# An antibody Fv on the helical surface of a YtzH-like protein

The surface this antibody covers on its target, a YtzH-like protein from Bacillaceae, is mostly helical. It places nonpolar methionine and proline side chains and a tyrosine ring alongside polar and charged groups, so it offers both packing and hydrogen bonds.

Target sequence: MTLNAYNQLNLLSDLLSEQAEDCCGSISEYQQIKRLVQSLMVNKSVDDQYLMQVLPEIYNYGRQGEIAQNLEQHISTNQENINTWLQHIPTSYS

Starting Fv sequences: VH: QVQLQESGPGLVKPSQTLSLTCSFSGFSLTTPQMGVGWIRQPSGKGLEWLAYILFDDSKYYNPSLKSRLTISKDTSKNQVSLKITSVTAADTAVYFCARLYPNIFDYWGQGTLVTVSS VL: DIQMTQSTSSLSASVGDRVTITCRASQRIDIDLAWYQQKPGKAVKLLIYYMTNLQSGVPSRFSGSGSGTDYTLTISSLQQEDFATYFCQQIESTSLTFGQGTKLEIK

In silico complex, binder last:
């Protein structure tokens, strides 16, 4: 895993963690999730097999968040998935 | 093993309602982001998306056909249904159902031919 | 609606050829593109999702590339079983649209 991919995963983890703790995201946060996941998919830079397989789900979570009428419901519907994704994002560079 | 199978009437008379059922296995419509959609193909022509329904009962329709389409699901039976009202010969096609996950049609049924003829 | 255009409706090639099939979107869709294969009397198969990702079980001779609005499906060495019709599809919007299809025939 490259340093750039690690930094992108850290930012993704921060965004997802904040949404799991708060009632609402913003459109710019969902756009940022999309851009991070797009970069990770295009560059194929994720080592974890589970995380690599669920990148499309995280990307679609961001897409739906951009257009959701009820952001609290969007987060709550996806809470279990967000928690599982977070468990697979590395917390340290080595 | 994800599998989908379409069932329909085969032959429908003009002005009647066409009812189609998609029965599936290997996944559940209770899974977040899971969906099922319908696509049709007239003989010798391309693919035309009709509708899809998501796990949370959100429904999306092809705008050019929306007034004639109704999609619904029965999660406990692993079934999705499509109705098309006021059919004409232009509705003669092979009808496919496909799994939408998360927003990609990754598994398709074999299709069922529906002919609209008097 | 986002229109998807496959300008070539039919293409002839021989086994072993490198084949490219193109698709153009009427507006920017970035990576939100899928490619499908259809053989007569068979279920449609997903080949490529999000522009470049190969679906499980699809041979590595298939690849996708593109940018903003212009996309290419490539078959690096055509096999007998690859003669089929190929469709692109945009998955950017909730109003899904397909290209018209490109039929790949034996030369």
């Amino acid at each position: 895993m490259t340093l750039n991919a690690y930094n992108q995963l850290n930012l993704l983890s921060d965004l997802l963690s904040e949404q799991a703790e708060d009632c609402c995201g913003s459109i710019s946060e969902y756009q940022q999730i999309k851009r991070l996941v797009q970069s990770l998919m295009v560059n194929k830079s994720v080592d974890d097999q589970y995380l690599m397989q669920v990148l499309p789900e995280i990307y679609n979570y961001g897409r739906q968040g951009e257009i959701a009428q009820n952001l609290e419901q969007h987060i709550s519907t996806n809470q279990e998935n967000i928690n599982t994704w977070l468990q697979h994002i590395p917390t340290s560079y080595s | 093993q994800v599998q989908l199978q379409e069932s329909g009437p085969g032959l429908v008379k003009p002005s009647q309602t066409l009812s189609l059922t998609c029965s599936f296995s290997g996944f559940s419509l209770t899974t977040p982001q899971m969906g099922v959609g319908w696509i049709r193909q007239p003989s010798g022509k391309g693919l035309e998306w009709l509708a899809y329904i998501l796990f949370d009962d959100s429904k999306y329709y092809n705008p050019s056909l929306k007034s004639r389409l109704t999609i619904s699901k029965d999660t406990s039976k692993n079934q999705v249904s499509l109705k098309i009202t006021s059919v004409t010969a232009a509705d003669t096609a092979v009808y496919f159902c496909a799994r939408l996950y998360p927003n990609i049609f990754d598994y398709w049924g074999q299709g069922t031919l529906v002919t609209v003829s008097s | 609606d986002i229109q998807m255009t496959q300008s070539t409706s039919s293409l002839s090639a021989s086994v072993g050829d490198r084949v490219t099939i193109t698709c153009r979107a009427s507006q920017r869709i970035d990576i939100d593109l899928a490619w499908y294969q259809q053989k007569p009397g068979k279920a449609v198969k997903l080949l490529i999702y999000y522009m470049t990702n190969l679906q499980s079980g699809v041979p590595s001779r298939f690849s996708g590339s593109g940018s903003g609005t212009d996309y290419t499906l490539t078959i690096s060495s055509l096999q007998q079983e690859d003669f089929a019709t190929y469709f692109c599809q945009q998955i950017e919007s909730t109003s899904l649209t397909f290209g018209q299809g490109t039929k790949l025939e034996i030369k």

All structures here are modeled, and every effect on binding is a prediction drawn from them, not a measurement. Binder residues carry H: for the heavy chain or L: for the light chain, while target residues have no prefix. Numbering runs sequentially along each chain. Each candidate is built from, and compared with, the template, meaning the best design so far.

## The light chain's first and second loops

Predicted binding strength for the L:p.Tyr50Ile candidate is lower than for the template. In CDR-L2, L:Tyr50 rests against Met41, Pro56 and Tyr59. Isoleucine keeps the first two but loses Tyr59, and H:Gln33 also stops packing against Glu57. A shorter, branched side chain probably cannot span the patch as the ring does.

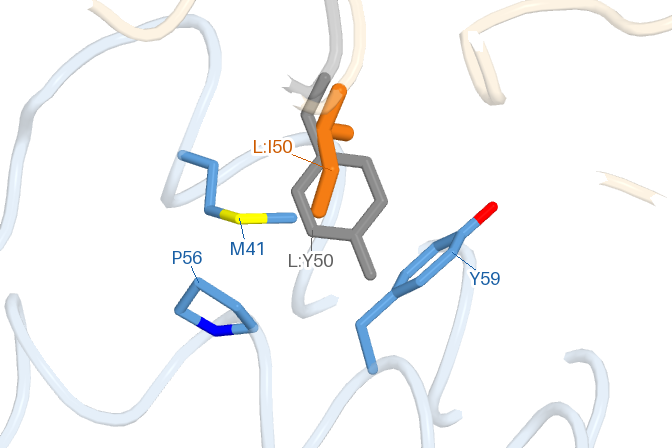
L:p.Tyr50Ile beside Met41, Pro56 and Tyr59, with the old side chain gray, the new one orange and target residues blue. Dashes in these pictures mark polar contacts in a single prediction; the discussion ignores those that don't recur across predictions.

The modeled complex suggests that L:p.Thr52Gln leaves binding about the same. This CDR-L2 threonine only grazes Lys44, in a target loop, whereas glutamine hydrogen-bonds to the Val42 backbone. The bond may merely repay the cost of ordering a flexible side chain, and threonine stays.

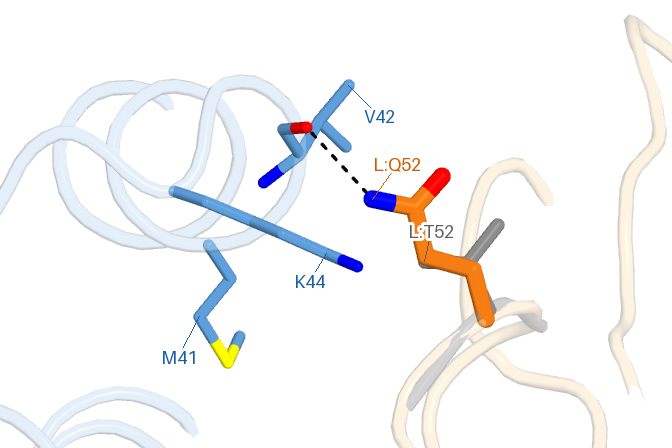
L:p.Thr52Gln with Met41, Val42 and Lys44.

The L:p.Asp30Met candidate, set against the template, is predicted to be an equivalent binder. Aspartate and methionine alike just brush Gln38 from CDR-L1, which suggests that charge matters little here. H:Asn103 loses its packing against Asn60, and the substitution is not kept.

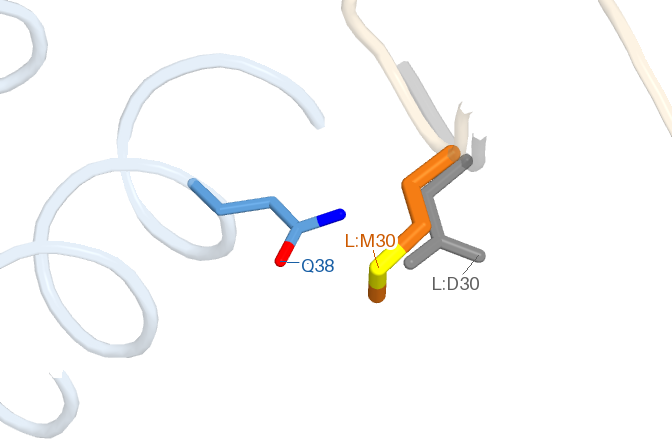
L:p.Asp30Met next to Gln38.

## The heavy chain's first loop

The H:p.Gln33Tyr candidate shows essentially unchanged binding in the model. Glutamine lies against Glu57 and Asn60, hydrogen-bonding to Asn60 and the Glu57 backbone. Tyrosine instead meets Gln64 and hydrogen-bonds to His74 and Asn78. Meanwhile H:Pro32 replaces H:Phe55 against Thr77, and H:Tyr101 lets go of Glu57. Gains and losses appear to cancel, and the template stands.

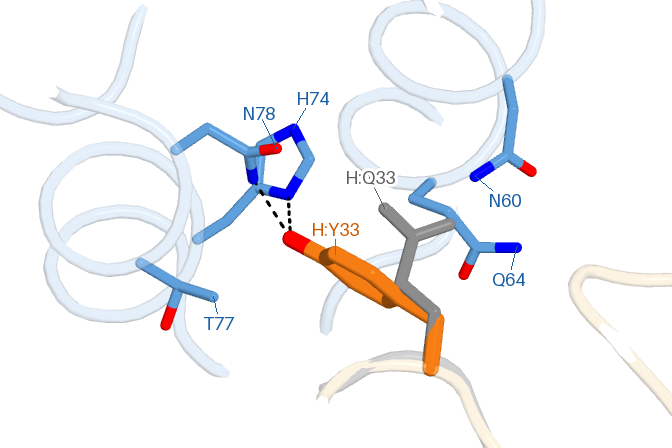
H:p.Gln33Tyr with Asn60, Gln64, His74, Thr77 and Asn78, the old binder superimposed on the new pose.

## The light chain around the target's Tyr59 and Val42

With L:p.Ile31Trp and L:p.Asp32Phe together, the antibody is expected to bind far less strongly. In the template's CDR-L1, L:Ile31 contacts Gln38 and Tyr59, while L:Asp32 both touches and hydrogen-bonds to Tyr59. Neither new residue can be placed reliably. Two bulky aromatics may overcrowd the site, but their effects cannot be separated, and both are dropped.

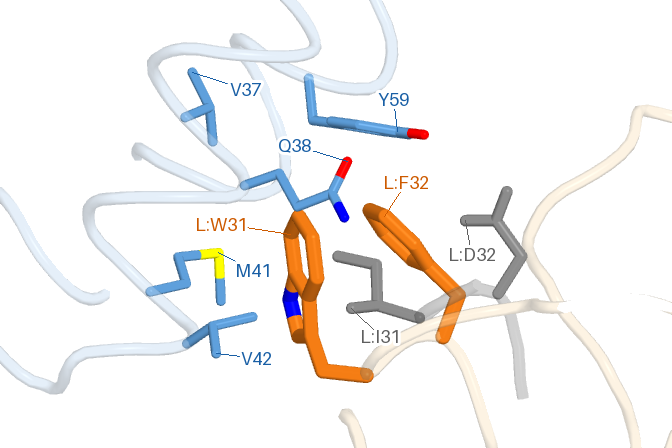
L:p.Ile31Trp and L:p.Asp32Phe among Val37, Gln38, Met41, Val42 and Tyr59.

Computed binding strength for L:p.Tyr50Arg is far lower than for the template. Tyrosine covers Met41, Pro56 and Tyr59, but the model gives no trustworthy placement for arginine. A plausible reason is the cost of burying a charge against a largely nonpolar patch. Tyrosine remains.

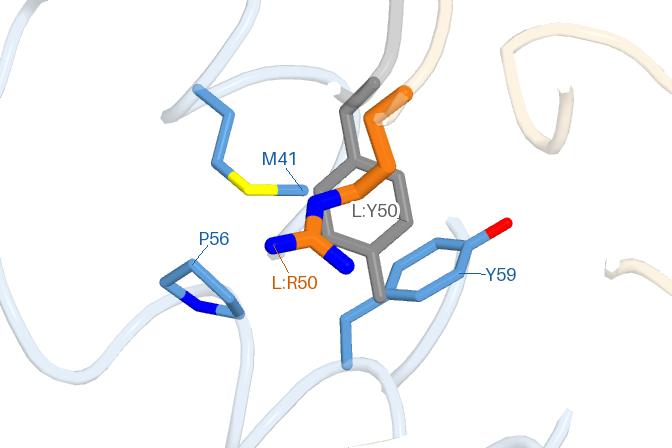
L:p.Tyr50Arg with Met41, Pro56 and Tyr59.

The modeled complex suggests that L:p.Ile31Leu loosens binding. Leucine retains Gln38 but trades Tyr59 for Val42. Since the two side chains are isomers, shape is the likely cause: branching near the backbone may fit better against Tyr59. The template keeps isoleucine.

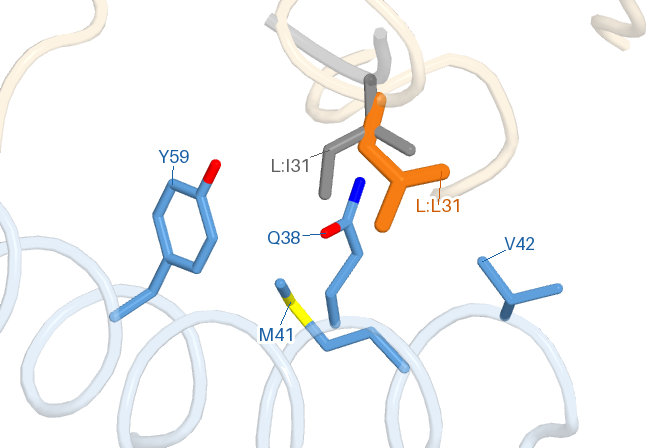
L:p.Ile31Leu with Gln38, Met41, Val42 and Tyr59.

Set against the template, L:p.Thr52Ala is an equivalent binder by prediction. Alanine skims Lys44 just as threonine does, so the threonine hydroxyl seems to contribute little. The starting design is still the template.

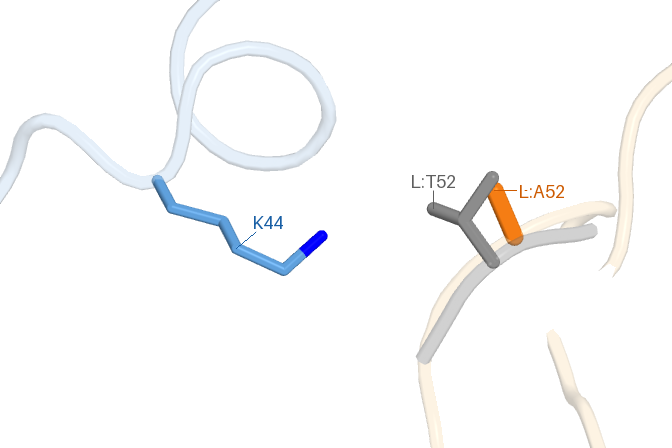
L:p.Thr52Ala near Lys44.

## The light chain from the target's Lys44 to Arg63

The candidate combining L:p.Thr52Val and L:p.Ile91Glu shows better predicted binding and becomes the template. Where threonine hardly reaches Lys44, valine settles against Val42 and makes a backbone hydrogen bond to Lys44. In CDR-L3, L:Glu91 keeps isoleucine's backbone hydrogen bond to Arg63, while elsewhere H:Asn103 loses its packing against Asn60. Added nonpolar contact and a negative charge near Arg63 could each help, but neither substitution is tested alone.

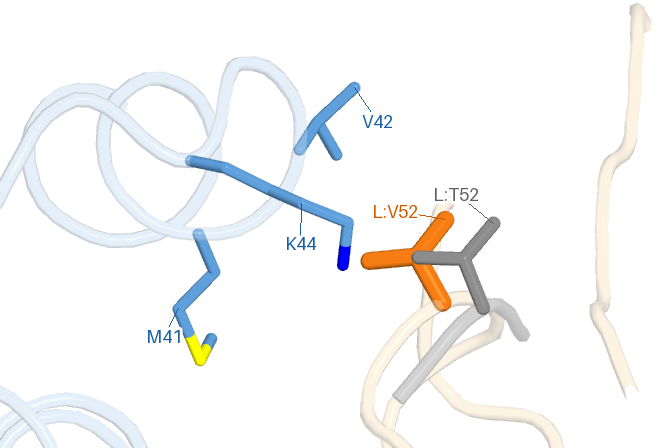
L:p.Thr52Val with Met41, Val42 and Lys44.

If this new template receives L:p.Asp32Ala, it is expected to bind about as strongly. L:Asp32 now has a salt bridge to Arg63 besides its hydrogen bond and packing with Tyr59, and alanine retains only a faint touch on Tyr59. The backbone bond from H:Pro102 to Asn60 also goes. In possible compensation, H:Asn103 meets Arg63, L:Ile31 meets Met41, and L:Glu92 forms a salt bridge with Lys34. Aspartate stays.

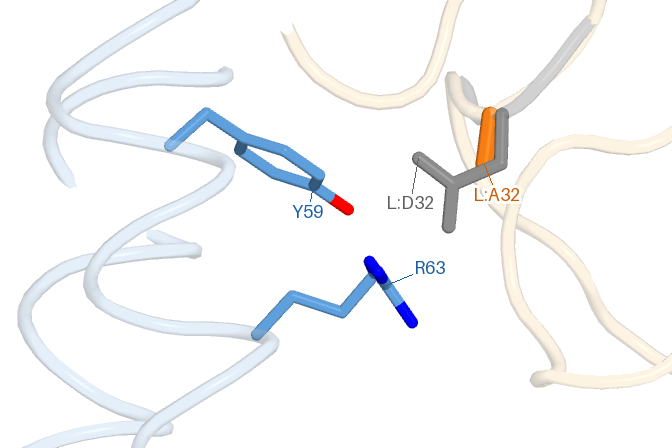
L:p.Asp32Ala beside Tyr59 and Arg63.

Predicted binding strength for L:p.Asp32Leu is far lower than for the template. Leucine still lies against Tyr59 but forms neither the hydrogen bond nor the Arg63 salt bridge. Alanine lacks these too and is tolerated, so their loss alone is an incomplete explanation. Nonpolar bulk may be the added problem, and leucine is set aside.

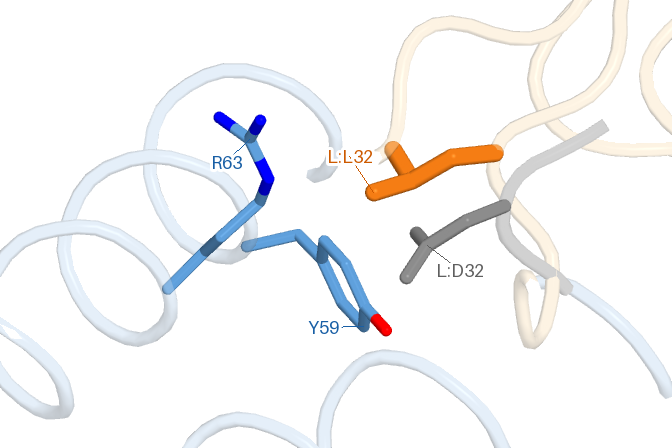
L:p.Asp32Leu beside Tyr59 and Arg63.

The modeled complex suggests that L:p.Tyr49Arg with L:p.Tyr50His greatly loosens binding. Framework position L:49 still contacts Pro56, and histidine at L:50 still contacts Met41, Pro56 and Tyr59. The backbone bond from L:Val52 to Lys44 disappears, but the contacts hardly explain so large a drop. More polar residues may suit this patch poorly, and neither is carried forward.

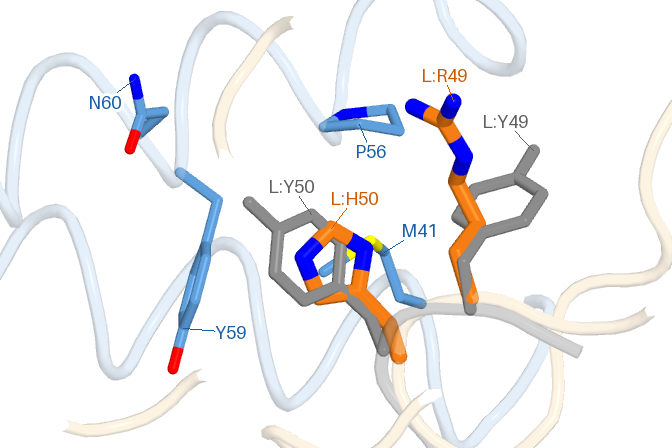
L:p.Tyr49Arg and L:p.Tyr50His with Met41, Pro56, Tyr59 and Asn60.

## The third loops near the target's Asn60 and Arg63

The L:p.Glu92His candidate, set against the template, is predicted to be a stronger binder and takes its place. Both residues hydrogen-bond to Arg63 through their backbone, and H:Pro102 loses its backbone bond to Asn60, so the contacts do not account for the gain. Removing a negative charge beside L:Glu91 might ease local repulsion.

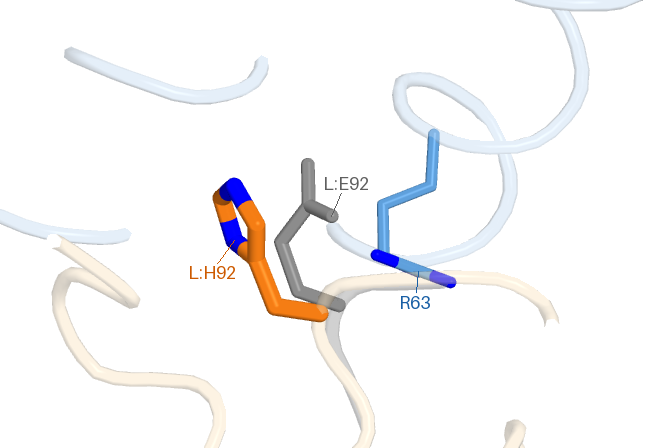
L:p.Glu92His next to Arg63.

The H:p.Asn103Gly candidate shows better computed binding and is the next template. At this CDR-H3 position, asparagine and glycine both make only glancing contact with Asn60 and Arg63. The difference appears on the other chain, where L:Tyr50 gains a hydrogen bond to Arg63. Removing a side chain may give these two room to meet.

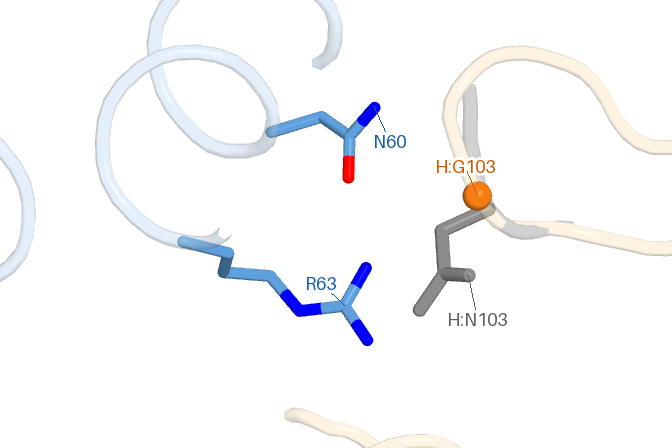
H:p.Asn103Gly with Asn60 and Arg63.

## The flanks at the target's Glu57, Val42 and Gln64

Given H:p.Tyr101His and L:p.Val52Phe, the antibody is expected to bind less strongly. In CDR-H3, histidine keeps tyrosine's packing against Glu57 but not its hydrogen bond. Phenylalanine adds Met41 to valine's Val42 contact but gives up the backbone bond to Lys44. Elsewhere, H:Asp56 gains hydrogen bonds to Gln73 and contact with Thr77, while H:Gln33 stops packing against Asn60 and L:Tyr50 loses its bond to Arg63. The losses seem to outweigh the gains, though neither substitution can be singled out, and the template stands.

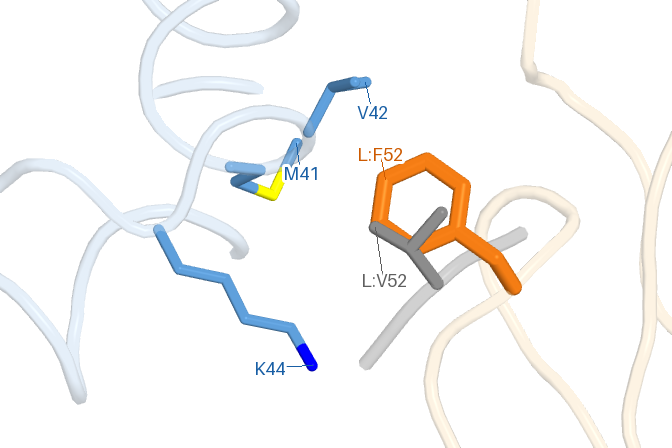
L:p.Val52Phe with Met41, Val42 and Lys44.

Modeled binding strength for H:p.Leu54Val seems level with the template. The CDR-H2 leucine only brushes Gln64, and the shorter valine has no consistent target contact, so there is probably little to lose. Leucine is retained.

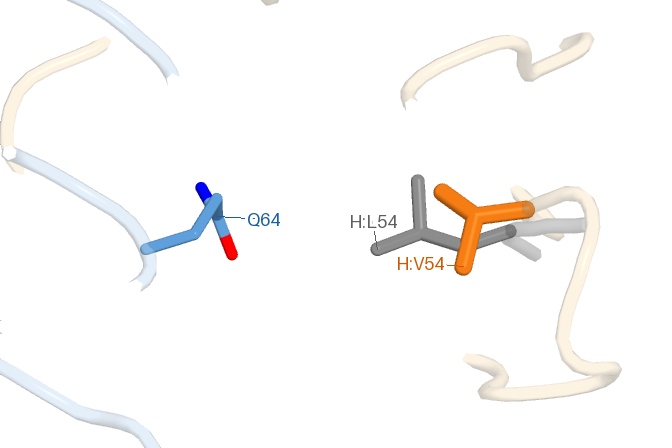
H:p.Leu54Val near Gln64.

## The whole interface

The best design in the series carries L:p.Thr52Val, L:p.Ile91Glu, L:p.Glu92His and H:p.Asn103Gly. It is predicted to bind far better than the starting Fv, and its interface is modeled with confidence.

Final Fv sequences: VH: QVQLQESGPGLVKPSQTLSLTCSFSGFSLTTPQMGVGWIRQPSGKGLEWLAYILFDDSKYYNPSLKSRLTISKDTSKNQVSLKITSVTAADTAVYFCARLYPGIFDYWGQGTLVTVSS VL: DIQMTQSTSSLSASVGDRVTITCRASQRIDIDLAWYQQKPGKAVKLLIYYMVNLQSGVPSRFSGSGSGTDYTLTISSLQQEDFATYFCQQEHSTSLTFGQGTKLEIK

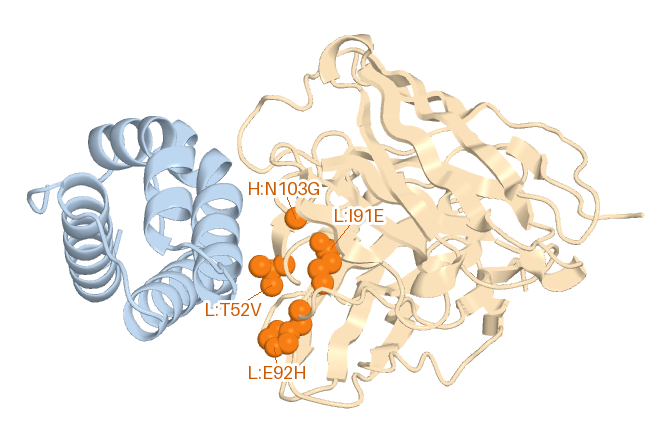
The final complex, with the target pale blue, the binder pale orange and side chains that differ from the start as orange spheres.

The predictions favor tyrosine at L:50, where it spans Met41, Pro56 and Tyr59 and hydrogen-bonds to Arg63, with L:Tyr49 also against Pro56 and a branched L:Ile31 against Tyr59. They favor a small residue at L:32, where aspartate links Tyr59 and Arg63 but alanine does about as well. Near Arg63 they prefer glycine at H:103 and histidine at L:92, while the acidic L:Glu91 and the compact, nonpolar L:Val52 are supported only as a pair.

On the heavy chain, H:Gln33 and H:Tyr101 supply hydrogen bonds around Glu57 and Asn60, with packing from H:Pro102 there and from H:Phe55 at Thr77. The substitutions tried at L:30, H:33 and H:54 make little predicted difference. The models argue most strongly against leucine at L:32, paired large aromatics at L:31 and L:32, and charged or more polar replacements for the light-chain tyrosines that cover the target's nonpolar patch.